The target is an NHL repeat-containing protein from Bdelloidea.

Target sequence: MVEGAKQGIVVAGGQGEGNGLTQLSYPKGVVVDQLHTVYVADRGNDRIMRWPKGATQGSVIIGGNGRGEQSNQLNQPFGLSFDRHGNLYVVDCGNHRVQICNMNSNAQDLFRIDLDTI

Starting binder sequence: NEMYEALRLFAEQQGYDDDVVDKVAKEMEATRKRLEKFTKKYEKEMKKVEKLKKELGDDNEKAVKEEKRVLKEFKKTMKEMMKEMDEIDDKNHQ

In silico complex, binder last:
């Protein structure tokens, strides 16, 4: 029997500051989908975390490969938003770009908008 | 309601003091709503651009001009939002 359904359930994080799968560092953006899955812009760890309802740890879905500009990297992400088609907008603040990721197809990155170009 | 309460629970789990949790949750919700507003506007306007391209051709002058306008406004809005968030973090970071 799972004892911690109510009292031990962590929505996201909950094991102090750090870069482990149960930890976050200066998280900024949070969204919750209709299945109660929590997505967190784990700003201090340059990654986006996904926490399904009832999960005891999160998983990294974007970034988590060091701070940088490469397609698998982020730099201080702070904002998240889903559109009605299941695309996740990620505001990658330190890279001055917005990433748009299709979460329904398990695709990597679909599209980037560089905020400094015309 | 449900979204706000989830954000409050999240803030509590990050170790914020009781007197700060409500403020943090409100700020997170405001940020989420603001970003949602901007991305919905961008998506809606890009749908109009796609319709113009379908009706008039991808290289049609009117369609290209409208696409450029939509992208420019979205980029401006995102830059402003990013600047405001950096300023808030500077104030809250001790």

Every structure and every effect on binding described here comes from computation, not from experiment.

Is predicted binding diminished with leucine in place of the binder's Glu2, methionine in place of Gln14 and glutamate in place of Thr39? Yes, greatly, so the starting design remains the running best. Gln14 hydrogen-bonds to the target's Ala12 backbone, which a methionine side chain cannot do, and Thr39 to the target's Ser81, while Glu2 only grazes its His36. The candidate cannot be placed reliably, so its new contacts are unknown.

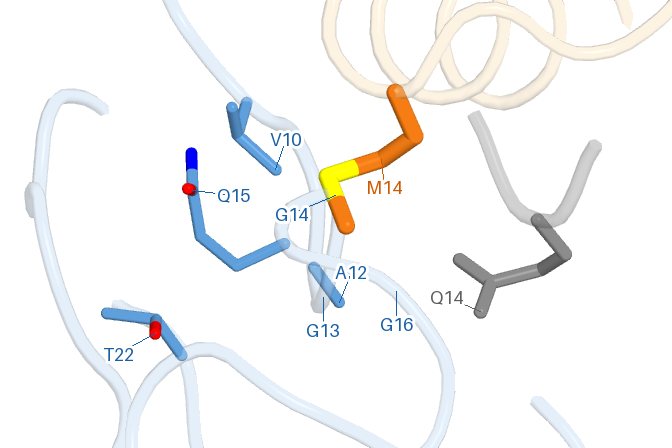
Methionine (orange) in place of Gln14 (gray), overlaid on the earlier pose, near target residues (blue) including Ala12, Gly13 and Gly14. Dashes in these pictures mark polar contacts in a single prediction; the discussion ignores those that don't recur across predictions.

Is this binder improved by isoleucine in place of Leu7 and methionine in place of Lys75? It appears not; predicted binding worsens sharply. Leu7 rests on the target's Val30, and Lys75 lies along its Ile113 and Leu115 while hydrogen-bonding to Thr117. Methionine lacks the amino group for such bonds, but with an uncertain pose neither substitution can be singled out.

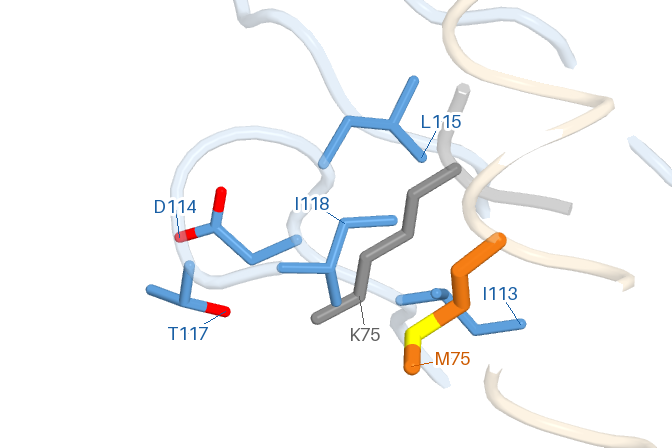
Methionine in place of Lys75, with the target's Ile113, Leu115 and Thr117.

In which direction do lysine in place of Leu9 and arginine in place of Gln13 push predicted binding? Downward. Both original residues, in the binder's first helix, touch the target's Val11. Long, charged side chains may suit that nonpolar spot poorly, though there is no trustworthy pose to confirm it.

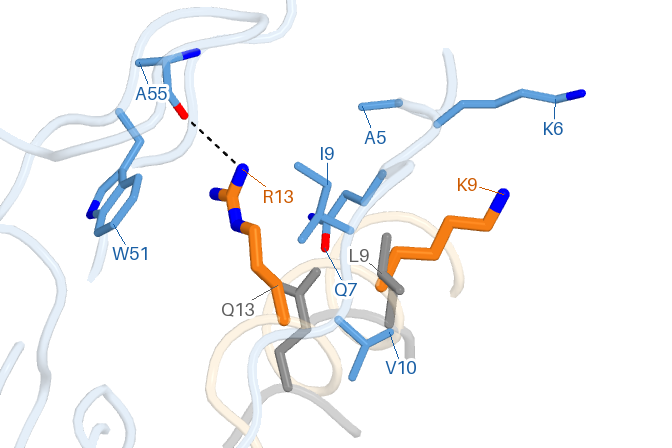
Lysine in place of Leu9 and arginine in place of Gln13, near the target's Gln7, Ile9 and Val10.

Does a candidate with glycine in place of Ala6, proline in place of Lys75 and arginine in place of Lys79 at least match the running best? No, it is predicted to fall short. Ala6 brushes the target's Val32, Lys75 bonds to its Thr117, and Lys79 engages its Leu115 backbone and Asp116. The new pose is unresolved, but glycine and proline both tend to destabilize helices, which may matter here.

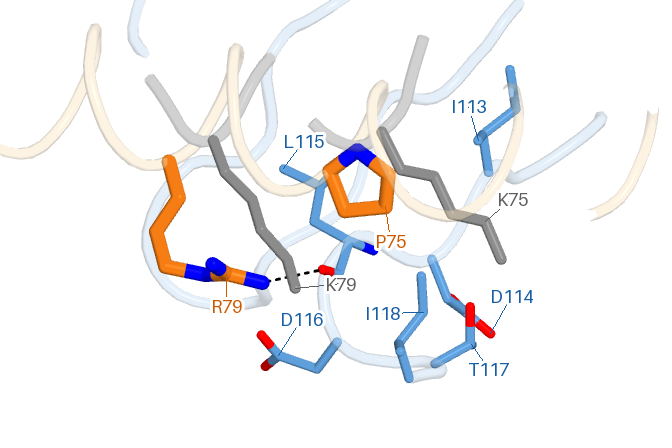
Proline in place of Lys75 and arginine in place of Lys79, beside the target's Leu115, Asp116 and Thr117.

Can you tell whether aspartate in place of Glu43 affects binding? It seems to: predicted binding improves, and this candidate becomes the running best. Glu43, in the second helix, forms a salt bridge with the target's Arg84 but also presses against its like-charged Asp83. Aspartate keeps the bridge and, though still near Asp83, no longer leans on either residue. The shorter side chain may simply fit this loop more comfortably.

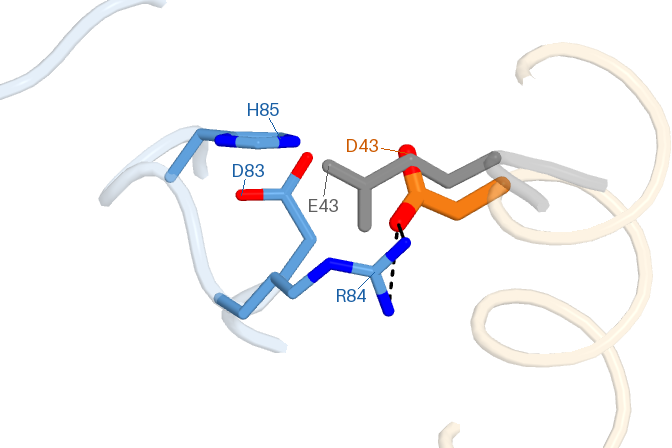
Aspartate in place of Glu43, with the target's Asp83, Arg84 and His85.

Is predicted binding diminished by valine in place of Thr39 and glutamine in place of Asp86? No; it is enhanced, and both are carried forward. Valine gives up threonine's hydrogen bond to the target's Ser81 but still sits against Ser81 and Tyr89, and now Asp83 too. A nonpolar side chain of similar shape seems enough here. Gln86 makes no lasting contact where aspartate skimmed the target's Cys93, yet it may share the credit.

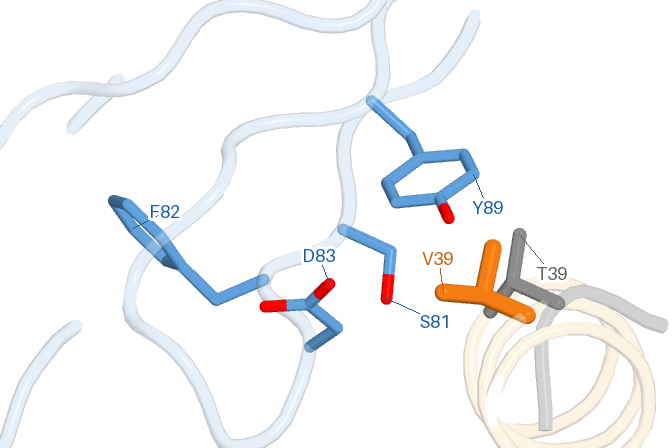
Valine in place of Thr39, among the target's Ser81, Asp83 and Tyr89.

Is the binder improved by methionine in place of Arg32 and phenylalanine in place of Tyr42? It appears so in the prediction, and both join the running best. Arginine touches the target's Val31, whereas methionine settles over its Gly29 and Gly79, where the absence of side chains plausibly leaves room for a flexible, nonpolar group. Phenylalanine retains tyrosine's contacts with the target's Tyr89 and Ile113. Elsewhere, the binder's Glu2 gains a hydrogen bond to the target's His36.

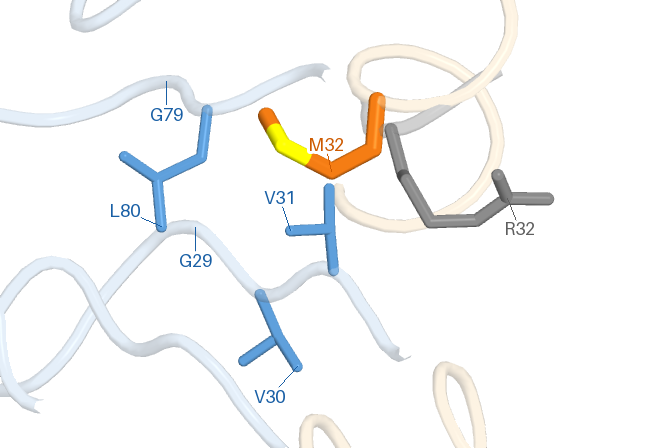
Methionine in place of Arg32, near the target's Gly29, Val31 and Gly79.

Which way do isoleucine in place of Ala6, tyrosine in place of Lys40 and glutamine in place of Met82 push predicted binding? Downward. Ile6 adds the target's Ile9 and Val38 to alanine's contact with Val30, and Tyr40 reaches its Asp83 and Arg84. But Met82, in the third helix, spans the target's Val91, Cys93, His96 and Leu115, and polar glutamine keeps only Cys93. That lost packing may outweigh the additions.

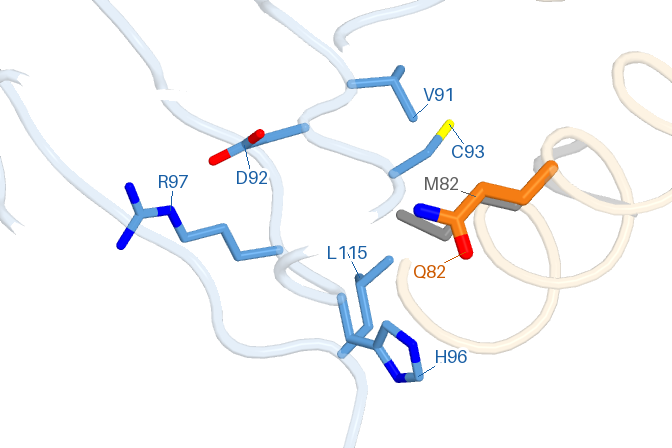
Glutamine in place of Met82, with the target's Val91, Cys93, His96 and Leu115.

Does a candidate with serine in place of Leu9, lysine in place of Glu45 and glutamate in place of Lys47 hold its own against the running best? Yes, it is predicted to surpass it, and takes over. Lys47 hardly reaches the target's His85, whereas glutamate hydrogen-bonds to it and forms a salt bridge with the neighboring Arg84. Complementary charge is the likeliest explanation, since positions 9 and 45 have no persistent target contact before or after.

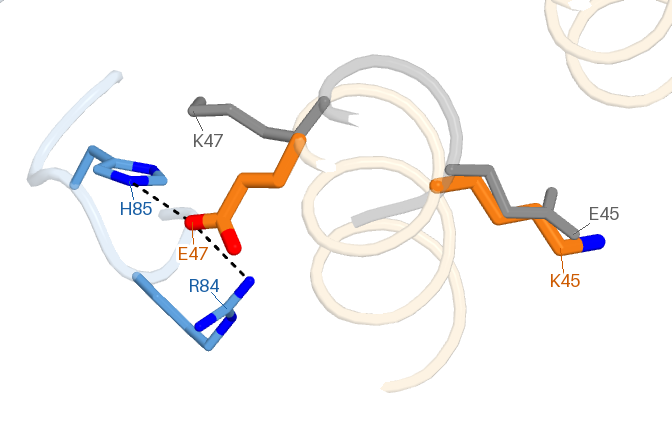
Glutamate in place of Lys47 and lysine in place of Glu45, with the target's Arg84 and His85.

Do leucine in place of Phe10, glutamine in place of Met32 and arginine in place of Glu67 affect binding? They seem to: predicted binding weakens greatly. The binder shifts, and Leu10 meets the target's Leu21 and Trp51 instead of phenylalanine's partners Leu24, Pro27, Val30 and Val40. Gln32 trades methionine's cover of the target's Gly29, Phe78 and Gly79 for backbone hydrogen bonds to Val30 and Leu80. Position 67 stays off the interface, and the cause of the shift is unclear.

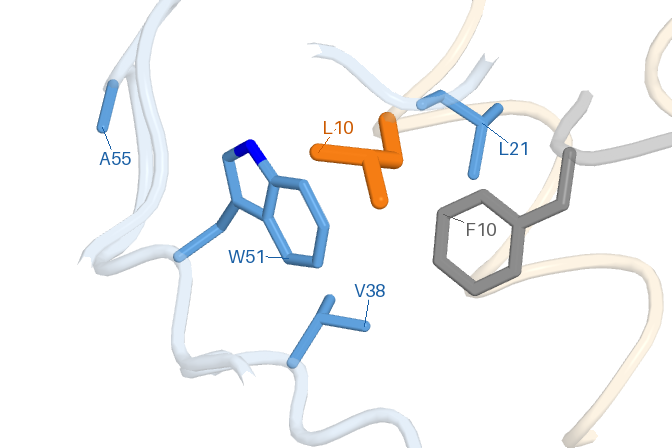
Leucine in place of Phe10, with the old binder overlaid on the new pose, near the target's Leu21, Val38 and Trp51.

Is predicted binding diminished by leucine in place of Phe10, isoleucine in place of Lys79 and serine in place of Gln86? No, it is about the same, and the running best stands. Leu10 keeps only the target's Pro27, Ile79 forfeits lysine's hydrogen bond to the Leu115 backbone, and Ser86 loses glutamine's touch on Cys93. In possible compensation, the binder's Gln13 now bonds to the target's Ala12 backbone. Leucine at position 10 is thus unlikely to explain the previous drop by itself.

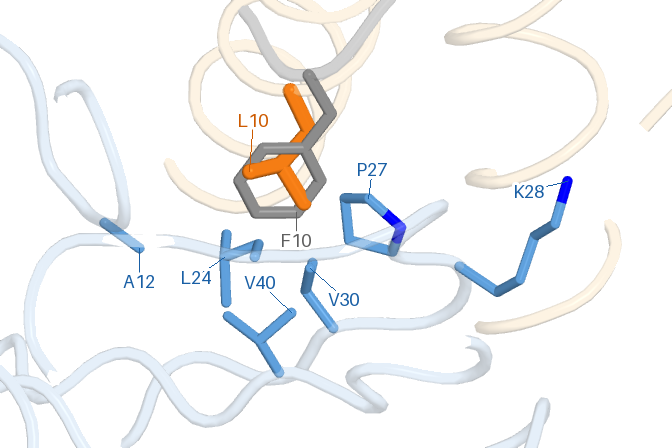
Leucine in place of Phe10, with the target's Leu24, Pro27, Val30 and Val40.

Is the binder improved by proline in place of Asp18 and lysine in place of Arg34? It appears not; predicted binding worsens. Neither position holds the target before or after, yet the pose moves and the binder's Glu2 leaves the target's Val32 and His36. Proline may alter how the first and second helices sit together, but direct contacts do not explain the result.

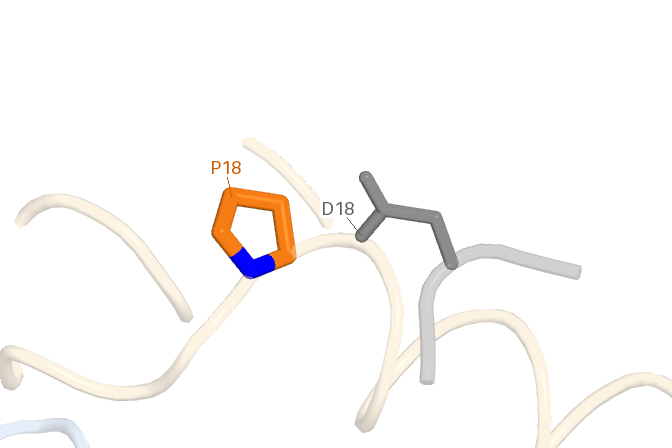
Proline in place of Asp18, with the old binder overlaid on the new pose and no target residue close enough to draw.

In which direction do arginine in place of Met32, tyrosine in place of Phe42 and glutamate in place of Asp43 push predicted binding? Steeply downward. All three restore starting residues. Arg32 abandons the target's Gly29, Phe78 and Gly79 for Val31, and Tyr42 adds Ile113 to the contact with Tyr89. Glu43 keeps aspartate's bonds while pressing more broadly on the target's Arg84 and His85. The drop agrees with the earlier gains at these positions, and shows that added contacts need not help.

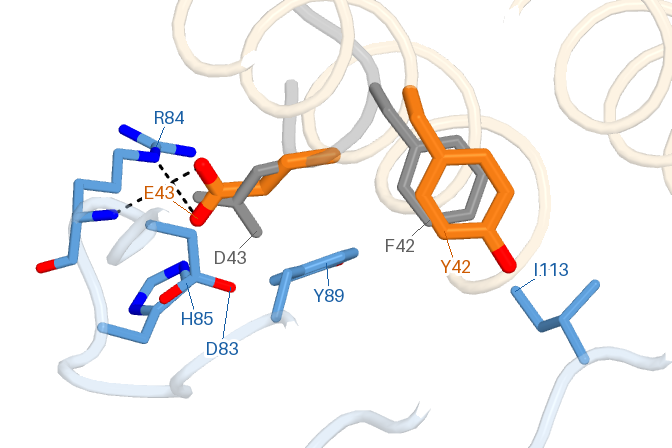
Glutamate in place of Asp43 and tyrosine in place of Phe42, with the target's Asp83, Arg84, His85, Tyr89 and Ile113.

Is a candidate with glutamine in place of Met32 and lysine in place of Arg34 at least as good as the running best? No, it falls short in the prediction. Gln32 again bonds to the backbone of the target's Val30 and Leu80 instead of covering Gly29, Phe78 and Gly79. This suggests nonpolar packing is worth more here than hydrogen bonds. However, Lys34, though it makes no steady contact, also appears in an earlier losing candidate and could contribute.

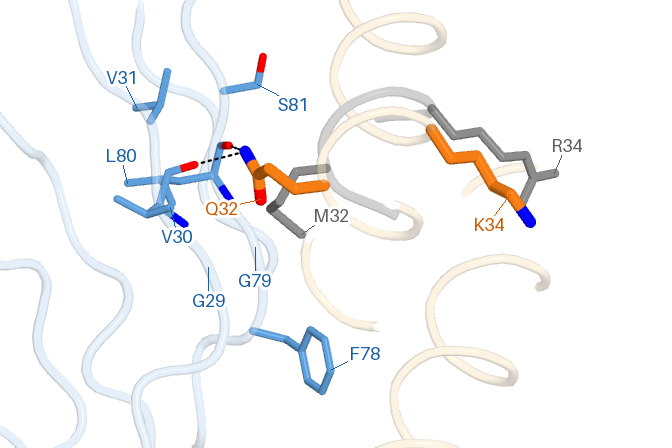
Glutamine in place of Met32 and lysine in place of Arg34, near the target's Gly29, Val30, Phe78, Gly79 and Leu80.

Can you tell whether leucine in place of Phe10, aspartate in place of Glu27 and tyrosine in place of Asn92 affect binding? They seem to: predicted binding improves, and all three enter the running best. Leu10 again retains only the target's Pro27, while the binder's Gln13 gains a bond to the Ala12 backbone and its Gln14 settles against Pro27. A smaller residue may let these neighbors approach. Still, the same changes earlier came without a gain, and neither Asp27 nor Tyr92 holds the target, so the contacts do not fully account for this one.

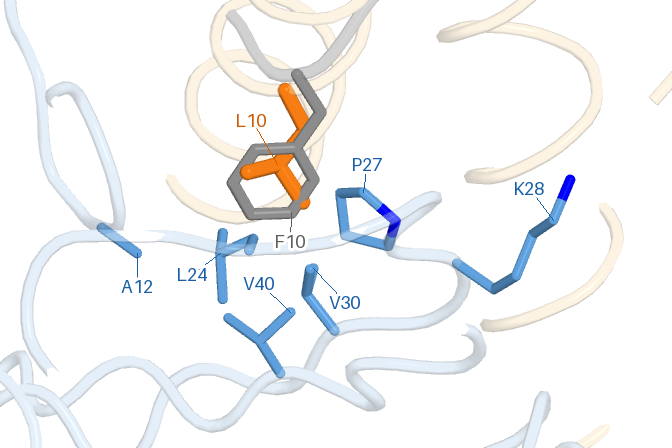
Leucine in place of Phe10, near the target's Ala12, Leu24, Pro27 and Val30.

Is predicted binding diminished by glutamate in place of Leu35, glutamate in place of Asp43 and isoleucine in place of Met78? Yes, severely. Leu35 nestles against the target's Gly79, Leu80, Ser81 and Val91; glutamate loses Leu80 and Val91 and brings a charge to a largely nonpolar patch, a probable cost. Glu43 again crowds the target's Arg84 loop, and Ile78 exchanges the target's Leu115 for Val91 while keeping Val98. Any of them may contribute.

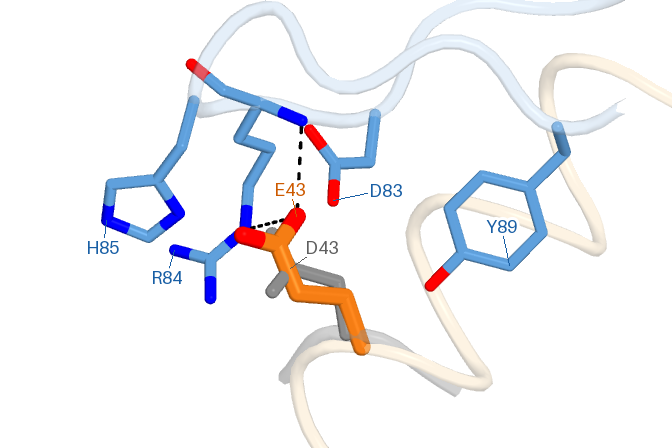
Glutamate in place of Asp43, beside the target's Asp83, Arg84 and His85.

Is the binder improved by leucine in place of Glu2, serine in place of Val21 and glutamate in place of Val39? It appears not; predicted binding declines. Leu2 still touches the target's Val32 and His36 but cannot hydrogen-bond to the histidine. Glu39 loses the target's Ser81 and sets a negative charge beside its Asp83, where repulsion is likely. Position 21 stays off the interface. Leu2 and Glu39 only ever appear together, so their effects cannot be separated.

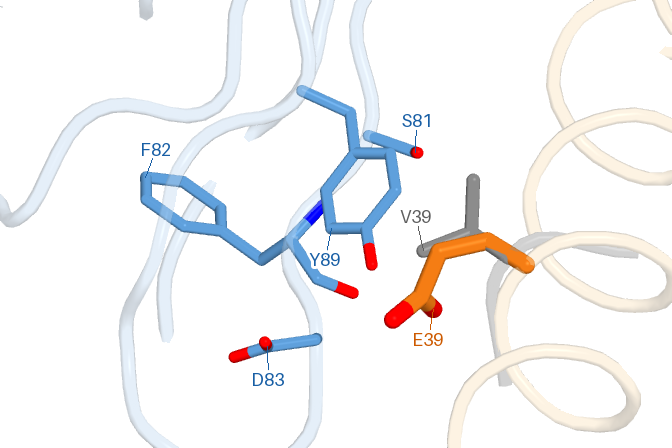
Glutamate in place of Val39, with the target's Ser81, Asp83 and Tyr89.

Which way does alanine in place of Glu5 push predicted binding? Nowhere; it stays about level, and the running best is kept. Neither side chain at this first-helix position engages the target consistently, so removing the charge presumably costs and gains little.

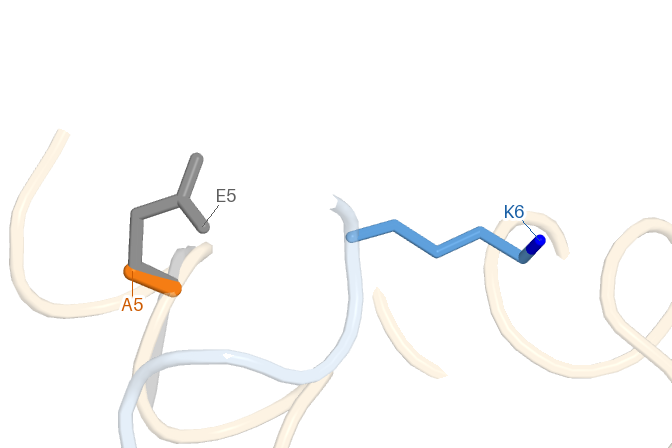
Alanine in place of Glu5, near the target's Lys6.

Does a candidate with lysine in place of Glu5 and tyrosine in place of Lys40 measure up to the running best? Yes, it roughly matches it in the prediction, without displacing it. Lys5 is as uninvolved as glutamate. Tyr40 lies against the target's Arg84, which Lys40 does not hold, but to no evident benefit. Its tolerance here suggests that the earlier loss involving Tyr40 came from the accompanying substitutions.

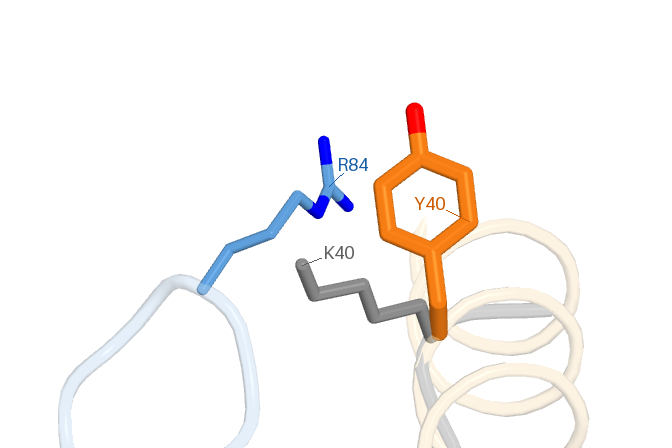
Tyrosine in place of Lys40, beside the target's Arg84.

The best design overall is the candidate that introduces Leu10, Asp27 and Tyr92, on top of Ser9, Met32, Val39, Phe42, Asp43, Lys45, Glu47 and Gln86. It is predicted to bind far better than the starting design, with a confidently modelled interface.

Final binder sequence: NEMYEALRSLAEQQGYDDDVVDKVAKDMEATMKRLEKFVKKFDKKMEKVEKLKKELGDDNEKAVKEEKRVLKEFKKTMKEMMKEMQEIDDKYHQ

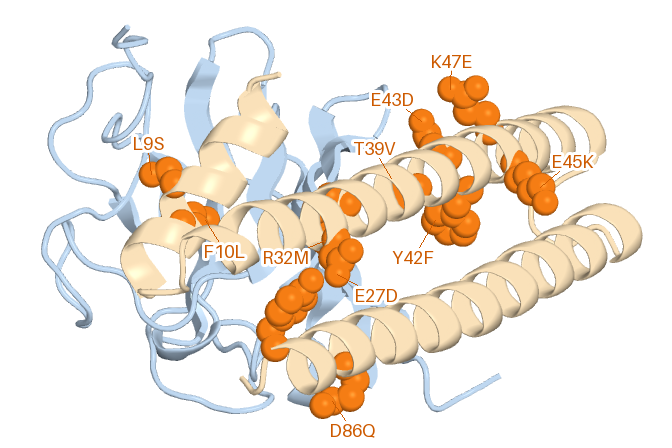
The whole final complex, with the target pale blue, the binder pale orange and side chains that differ from the start as orange spheres.

What, then, does this target want from a binder? The predictions favor a nonpolar center: the binder's Met28, Met32, Leu35, Val39 and Met85 over the target's strand from Phe78 to Ser81, and its Phe42, Phe74, Met78 and Met82 against the patch formed by the target's Tyr89, Val91, Val98, Ile113 and Leu115. Several of these binder residues are never varied, so their role is inferred from contacts alone.

Around that center, the predictions favor matched polar groups. The target's Arg84 and His85 suit acidic partners, with a short aspartate at binder position 43, the only gain traced to a single substitution, and glutamate at 47. The binder's Asp89 pairs with the target's Lys28 and Arg43, and its Lys75 and Lys79 hydrogen-bond to the target's tail. In the first helix, Glu2 bonds to the target's His36, Gln13 and Gln14 bond to target backbone, and leucine suffices at position 10, while position 5 tolerates varied side chains.

The predictions disfavor candidates with polar or charged residues at binder positions 32, 35 and 82, glutamate at 39 or 43, proline at 18, or a replacement for Lys75, although most of that evidence comes from substitutions made in combination.